# Side-chain swaps in a minibinder against a Roadblock/LC7 domain

The target is a Roadblock/LC7 domain-containing protein from a Thermoplasmatota archaeon.

Target sequence: MMDEFKKVFEGLKKEGVLGLALVDKKGNVIKSDLPSDVHDETFGMMSATIIGASCRANPKLSKGGVERSIVHSKKGNIIISNTSGGLILSVLVDESQDTKALTEKIDKAANEIMKIA

Starting binder sequence: NDYSNLELELEVEVDPPRRRQTVYVTIFDPNDIEVEIIREKEGPDTLDPEGIFEHVRANAPDIARFVMSL

Structure prediction before any mutation:
């Protein structure tokens, strides 16, 4: 399990992301590889907070659909993918990176992690 | 900065051929902070834009502080 997570993380790192974390719905960090100036626990908690609105606002939300939250700012972008299985893959990218192109790769990575979990 | 004067804007986009809804919530601070939260959903279920907006608004100071610390 952890070796497979490492392969997914390394694949995304090769795409040039700044960091990433695997987070549960409560915001606990399962695994992370983030820049040293980014606090892992805060990143995990805020990732869960940011994506959690759809679960609270629509309790009938289907587990079959793709759900993501993207944070855009001049300080950087965060792509947060919540797929079936209840885990969140949250990826920090530089503001200059094309988040649309990365979103497809991040969704693919999140689906691979869900198959392992 | 305590982020006590944040303004929020809501926009909703639908793409029926792709069965996709996108909700945009922008957090704006008069002191030159702009953070855009994009929620996107594909599939048979729909998003709740007003619920998403209120959730972002309730957490906006924490979100802004977090993003500006990146």
């Amino acid at each position: 399990m952890m070796d497979e997570f490492k392969k997914v993380f390394e694949g995304l790192k090769k795409e040039g992301v700044l960091g990433l974390a695997l987070v549960d719905k409560k915001g606990n960090v399962i695994k992370s590889d983030l820049p040293s100036d980014v606090h892992d626990e805060t990143f995990g908690m805020m990732s869960a907070t940011i994506i959690g609105a759809s679960c609270r606002a629509n309790p009938k939300l289907s587990k079959g659909g793709v759900e993501r939250s993207i944070v855009h700012s001049k300080k950087g972008n965060i792509i947060i993918s919540n797929t079936s299985g209840g885990l969140i893959l949250s990826v920090l990218v530089d503001e200059s990176q094309d988040t649309k192109a990365l979103t497809e790769k991040i969704d693919k990575a999140a689906n691979e992690i869900m198959k392992i979990a | 900065n305590d982020y006590s004067n944040l303004e929020l804007e809501l926009e909703v986009e639908v793409d029926p051929p792709r069965r996709r809804q996108t909700v945009y919530v922008t957090i704006f601070d008069p002191n030159d902070i702009e953070v855009e939260i994009i929620r996107e959903k594909e599939g048979p279920d729909t998003l709740d834009p007003e619920g998403i907006f209120e959730h972002v608004r309730a957490n906006a100071p924490d979100i802004a502080r977090f993003v500006m610390s990146l």

All structures and outcomes here are computed predictions, and none is measured in a laboratory.

## 1. R39I and H55Y

Swapping in R39I and H55Y leaves predicted binding unchanged, and the parent sequence stays. On binder strand 3, Arg39 hydrogen-bonds to target Ile51 and Ser54 and forms a salt bridge with Glu67, whereas Ile39 only grazes the surface. On the binder helix, Tyr55 packs against target Thr49 and Ala53 and adds a hydrogen bond to Arg56. Loss and gain may cancel.

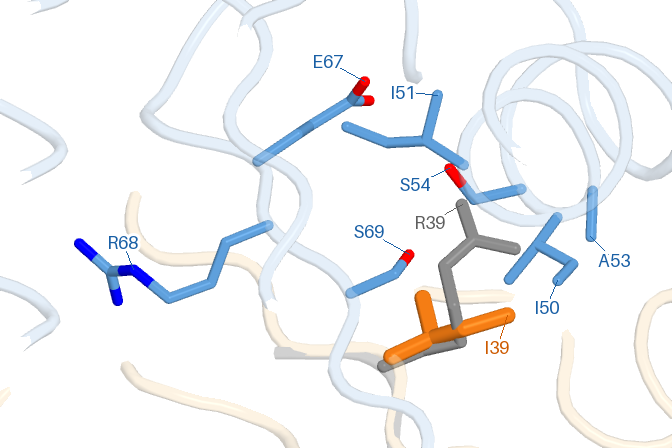
R39I, with the old side chain gray, the new one orange, and target residues, including Ile51, Ser54 and Glu67, blue. Here and below, any dashes link polar atoms that lie close in one sampled model; the text follows the consensus of the predictions, so the two can differ.

## 2. R39Y and K41F

With R39Y and K41F, computed binding goes up, and this variant becomes the parent sequence. Binder Tyr39 replaces the arginine's contacts with a hydrogen bond to the target Ile50 backbone and packing against Ile50, Ala53, Val66 and Ser69. Binder Phe41 rests on target Ser54, Gly65 and Val66, whereas lysine makes little contact. Rings plausibly suit this largely uncharged patch, though either swap could be responsible.

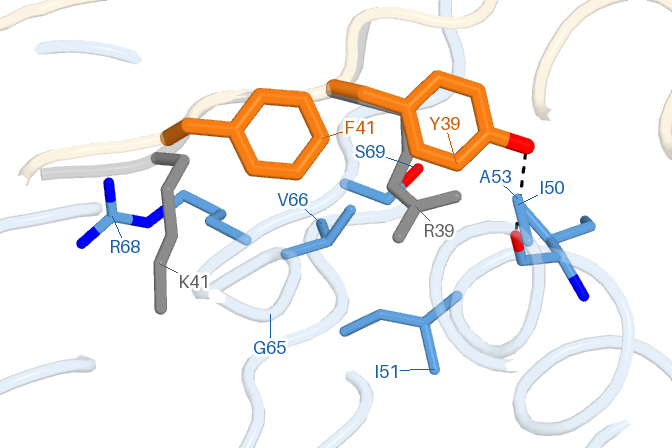
R39Y and K41F near target Ile50, Ala53, Gly65 and Val66.

## 3. E40Q, F41H and G51A

The variant carrying E40Q, F41H and G51A ranks higher, and all three swaps carry forward. Binder Gln40 keeps the backbone pairing with target Arg68 but trades a salt bridge for a hydrogen bond. The binder's His41 makes less contact than phenylalanine, and its position 51 makes no steady contact before or after. These contacts do not explain the gain; alanine may stabilize the helix better than glycine.

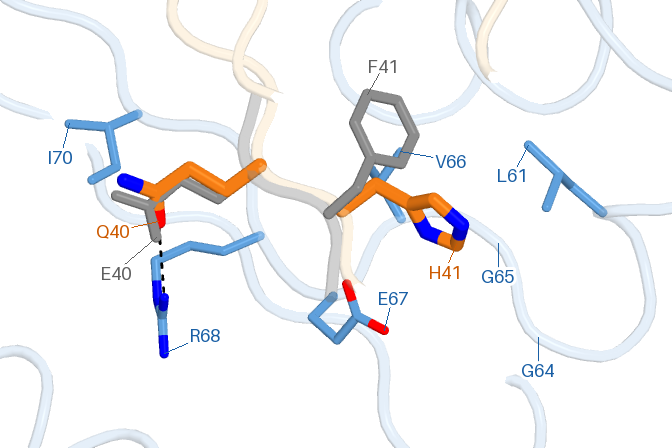
E40Q and F41H beside target Gly65, Val66, Glu67 and Arg68.

## 4. Y39I and P61V

Together, Y39I and P61V are predicted to weaken binding and are dropped. Binder Ile39 touches target Ala53 and Ser54 but lacks the tyrosine's hydrogen bond to Ile50 and its packing against Ile50 and Ser69. Binder position 61 stays off the target, although an effect on the helix remains possible.

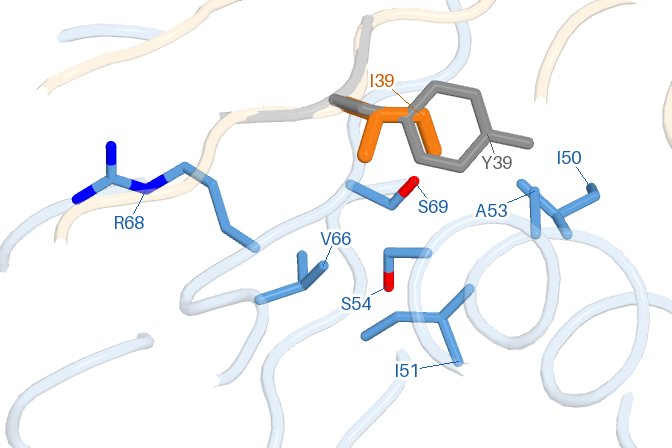
Y39I among target Ile50, Ala53, Ser54 and Ser69.

## 5. E36D and L70A

Computed binding goes down sharply with E36D and L70A, so the parent sequence stands. Binder Glu36 pairs its backbone with target His72, which Asp36 hardly reaches. At the binder's C terminus, alanine loses the leucine's hydrophobic contact with target Ile78 and Leu92. The binder also shifts, its Ile38 pairing with target His72 instead of Ile70. Either shortened side chain may remove an anchor.

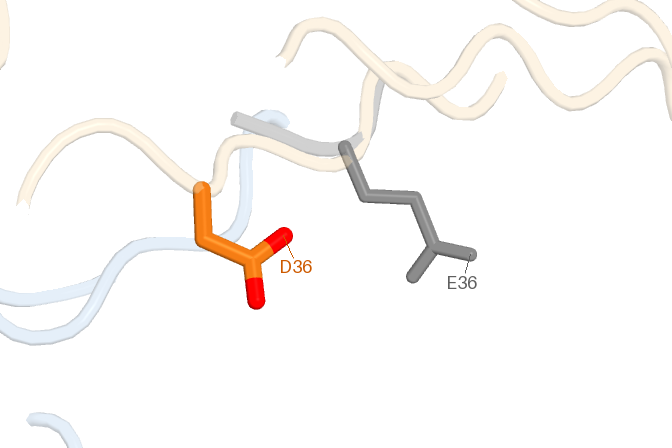
E36D, with the old binder laid onto the new pose and no target residue near enough to draw.

## 6. I38T and Y39I

The I38T and Y39I variant ranks lower and is set aside. Binder Thr38 preserves the backbone bonds to target Ser69 and Ile70, but not the isoleucine's packing against Ile70 and His72. Binder Ile39 merely brushes the patch that tyrosine covers. New contacts, including a salt bridge from binder Glu42 to target Arg68, apparently fail to compensate.

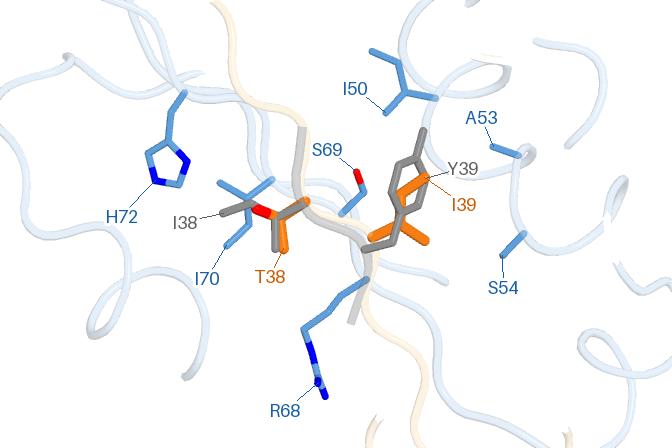
Y39I and I38T near target Ile50, Ser69, Ile70 and His72.

## 7. P16H and Y39I

Predicted binding is reduced by P16H with Y39I, and neither swap is kept. Binder loop position 16 has no lasting target contact with either residue. Binder Ile39 packs only against target Ser54, so losing the tyrosine's broader packing and hydrogen bond seems the likelier cause.

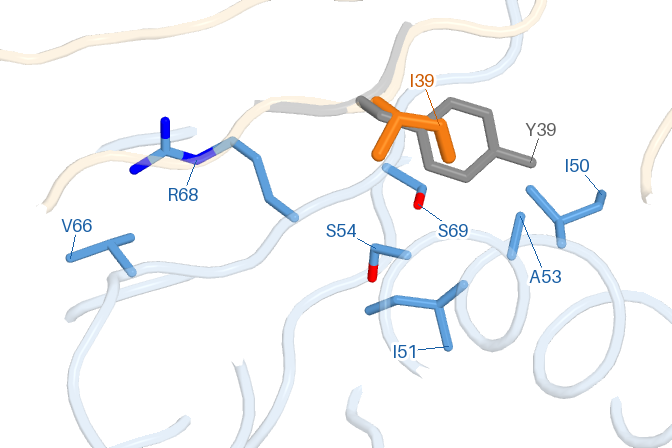
Y39I beside target Ile50, Ala53 and Ser54.

## 8. Q40A and I52Y

With Q40A and I52Y, the design is far less likely to bind, by the model, and is discarded. Binder Ala40 retains the backbone pairing with target Arg68 but loses the side-chain hydrogen bond. In the binder helix, Tyr52 contacts target Ala53 instead of Ser54, while binder Tyr39 loses its bond to target Ile50. The added ring may crowd this patch, but the two swaps are not separated.

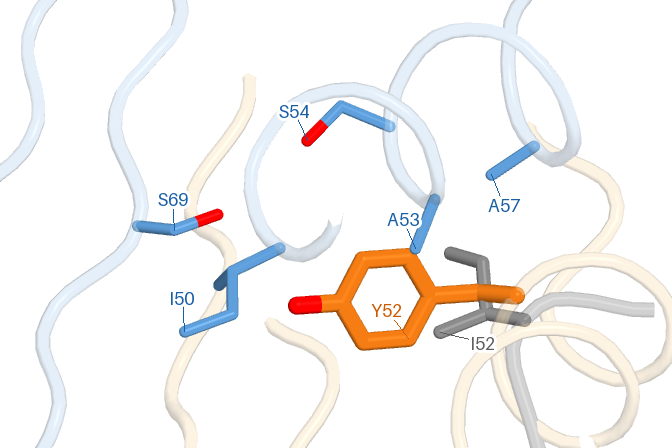
I52Y near target Ile50, Ala53, Ser54 and Ala57.

## 9. I38T and N59H

I38T with N59H ranks about level with the parent sequence, which is retained. Binder Thr38 again gives up packing while keeping its backbone bonds, and binder His59 lies against target Thr49 as asparagine does. Position 38 seems to contribute mainly through its backbone, and threonine, being beta-branched like isoleucine, suits a strand.

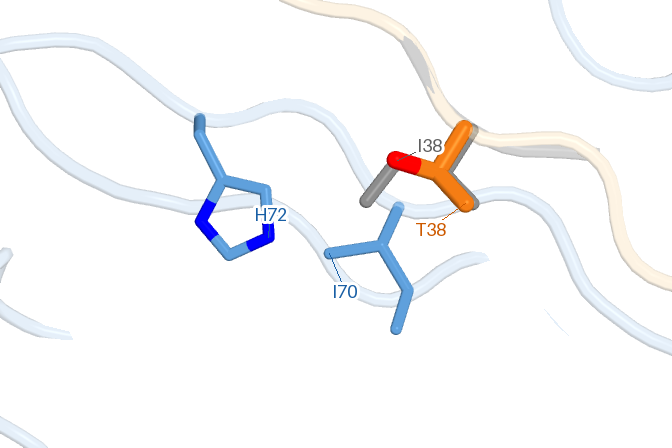
I38T opposite target Ile70 and His72.

## 10. D48L and M68D

Computed binding goes down with D48L and M68D, and both are dropped. Binder loop residue 48, previously almost free of the target, now packs against target Cys55, Arg56 and Ala57. Binder Asp68 replaces methionine's packing on target Lys75 with a salt bridge and a backbone hydrogen bond. The bridge from binder Asp32 to target Lys74 disappears, but given the gains, the contacts offer no clear explanation.

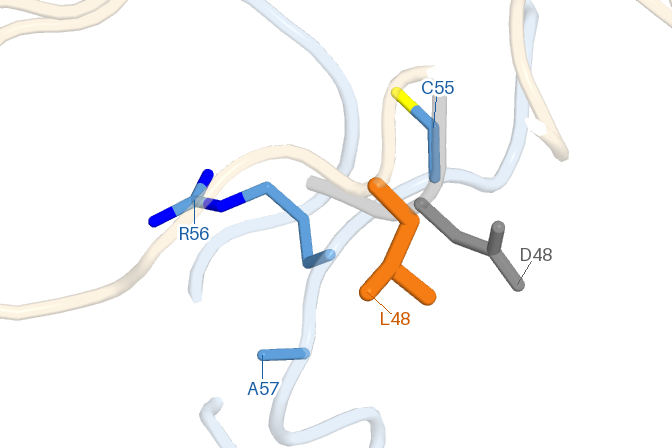
D48L beside target Cys55, Arg56 and Ala57.

## 11. Q40E, D62M and L70W

Combining Q40E, D62M and L70W is predicted to weaken binding greatly, so the parent sequence stays. Binder Glu40 regains its salt bridge with target Arg68, binder Met62 adds contact with target Thr49, and binder Trp70 extends beyond target Ile78 and Leu92 to Lys75 and Gly76. However, binder Ile63 leaves target Met46, and binder Asp32 loses its salt bridge. The larger side chains may unseat the helix.

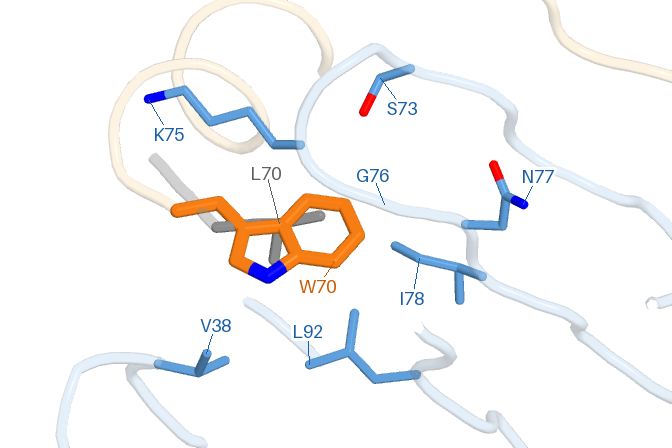
L70W among target Lys75, Gly76, Ile78 and Leu92.

## 12. Y39I and H41F

The variant with Y39I and H41F ranks lower and is not kept. Binder Phe41 packs against target Leu61 and Gly65, making more contact than histidine, but binder Ile39 only skims target Ile50, Ala53 and Ser69. The recurring decline suggests that this pose relies on the tyrosine.

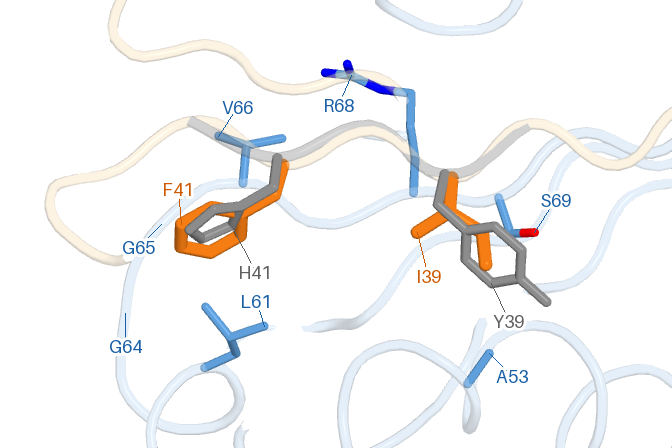
Y39I and H41F near target Ala53, Leu61, Gly65 and Ser69.

## 13. F66L and L70I

F66L and L70I reduce predicted binding, leaving the parent sequence in place. On the binder helix, Phe66 spans target Thr42, Phe43, Met46 and Ile78, whereas Leu66 reaches only Met45 and Met46. Binder Ile70 moves onto much of the vacated surface, abandoning target Ile78 and Leu92. Both swaps stay hydrophobic, so size and shape probably matter here.

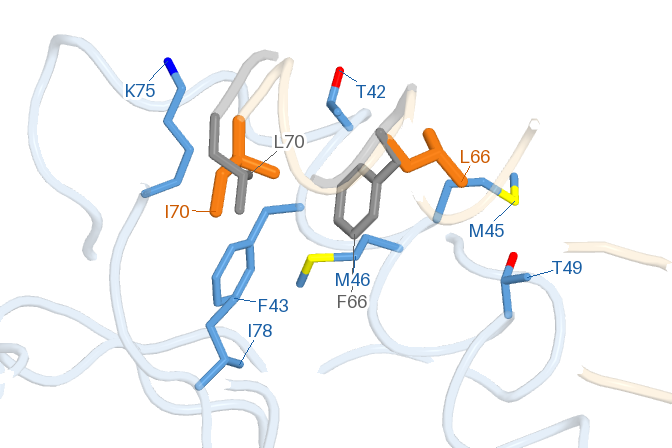
L70I and F66L near target Thr42, Phe43, Met46 and Ile78, with the old binder laid onto the new pose.

## 14. Q40K and I63R

Q40K and I63R make the design much less likely to bind, by the model, and are discarded. The variant cannot be placed reliably on the target, so its contacts are unknown. Judging from the parent sequence, binder Lys40 would face the like charge of target Arg68, and binder Arg63 would put a charge where isoleucine meets the hydrophobic target residues Met46 and Ile50. Either could be disruptive.

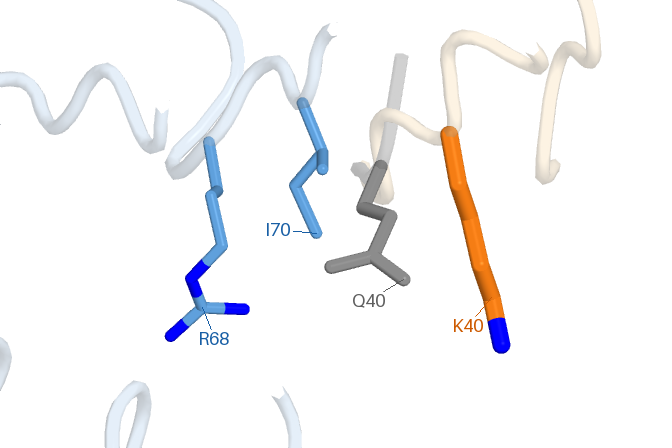
Q40K near target Arg68 and Ile70, with the variant laid onto the earlier design's pose.

## 15. D32S and I63V

With D32S and I63V, computed binding goes down, and neither swap carries forward. Binder Ser32 loses the salt bridge to target Lys74, while the smaller binder Val63 touches target Met46 but no longer Ile50. The pose also moves, with binder Ile38 replacing Glu36 as the backbone partner of target His72. Any of these changes could contribute.

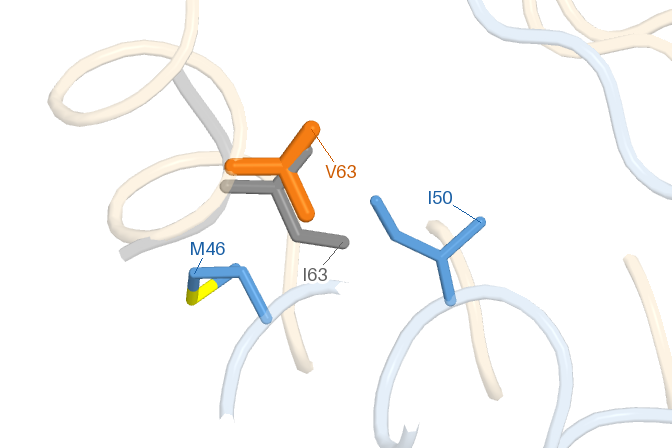
I63V beside target Met46 and Ile50.

## 16. I33P and Y39I

I33P with Y39I is predicted to strengthen binding, and this variant becomes the parent sequence. Neither new residue makes much contact: binder Pro33, at a previously uninvolved loop position, grazes target Lys74, and binder Ile39 grazes target Ile50 and Ile70.

The strand pairing, however, changes register. Binder Ile38 now pairs with target His72 and binder Gln40 with target Ile70, while binder Arg20 gains a salt bridge to target Glu67 and binder Asp32 loses its own. Because Y39I brings no gain with its other partners, proline may shape the loop to favor an arrangement in which the tyrosine is dispensable.

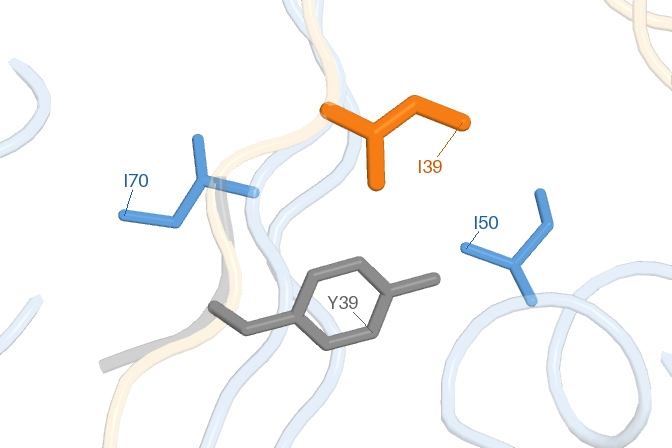
Y39I near target Ile50 and Ile70, with the old binder laid onto the new pose.

## 17. P16H, Y24F and I38T

Predicted binding is essentially unchanged by P16H, Y24F and I38T, so none is adopted. Binder positions 16 and 24 have no steady target contact before or after. Binder Thr38 loses packing against target His72 but keeps the backbone pairing, which again appears sufficient.

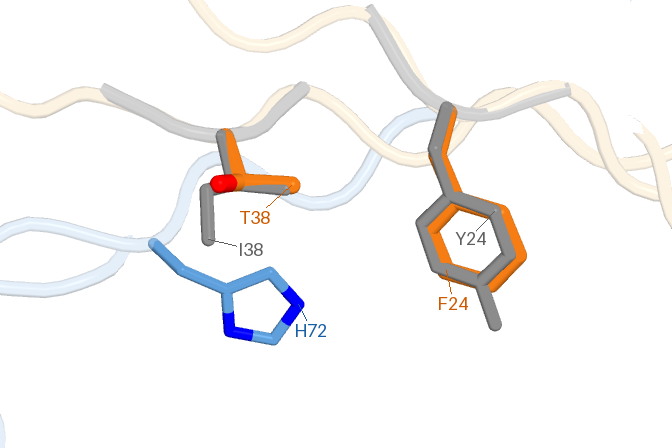
I38T and Y24F, shown with target His72.

## 18. I38T and H41F

The I38T and H41F variant ranks alongside the parent sequence, which stays. Binder Thr38 still pairs with target His72. In this register, binder His41 packs against target Ile50 and Val66 and hydrogen-bonds to Ser69, whereas phenylalanine simply packs against Val66 and Ser69. A new backbone hydrogen bond between binder Gln40 and target Ser69 may offset the loss.

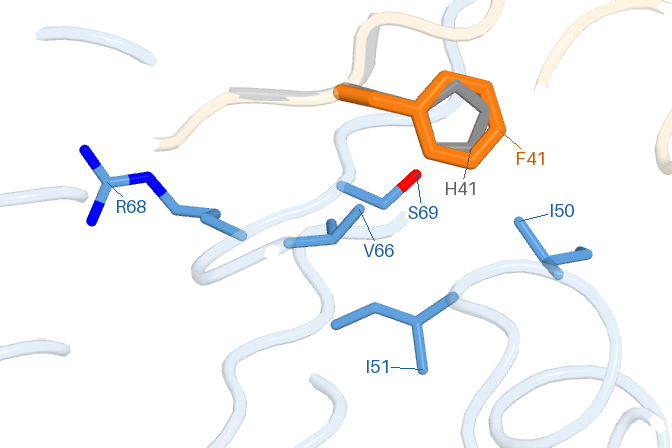
H41F among target Ile50, Val66 and Ser69.

## The best design and what the target favors

Variant 16 is the best overall, ranking far above the start with a confidently predicted interface. Its net swaps are I33P, R39I, E40Q, K41H and G51A.

Final binder sequence: NDYSNLELELEVEVDPPRRRQTVYVTIFDPNDPEVEIIIQHEGPDTLDPEAIFEHVRANAPDIARFVMSL

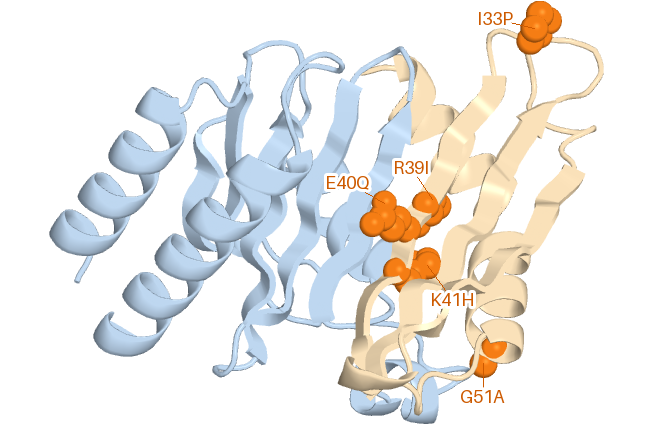
The final complex, with the target pale blue, the binder pale orange and side chains that differ from the start as orange spheres.

The predictions favor a binder strand that pairs with the target strand from Glu67 to His72, here through the backbones of binder Ile38, Gln40 and Glu42. Position 38 accepts isoleucine or threonine, and position 41 histidine or phenylalanine. Polar partners complete this edge: binder Gln40 hydrogen-bonds to target His72, and binder Glu42 and Arg20 complement target Arg68 and Glu67. Position 39 depends on context, with tyrosine favored in the original register and isoleucine part of an improvement only alongside Pro33. A shifted register alone is not enough, since variants 5 and 15 also shift.

The predictions also favor closely fitted hydrophobic residues toward the binder's C terminus: Ile63 on target Met46 and Ile50, aromatic Phe66 on target Thr42, Phe43, Met46 and Ile78, and Leu70 on target Ile78 and Leu92. Every variant altering one of these ranks lower, though always with another swap present. With the same caveat, the predictions argue against resizing or charging these anchors, placing lysine or alanine at binder position 40, or introducing a bulky ring at position 52.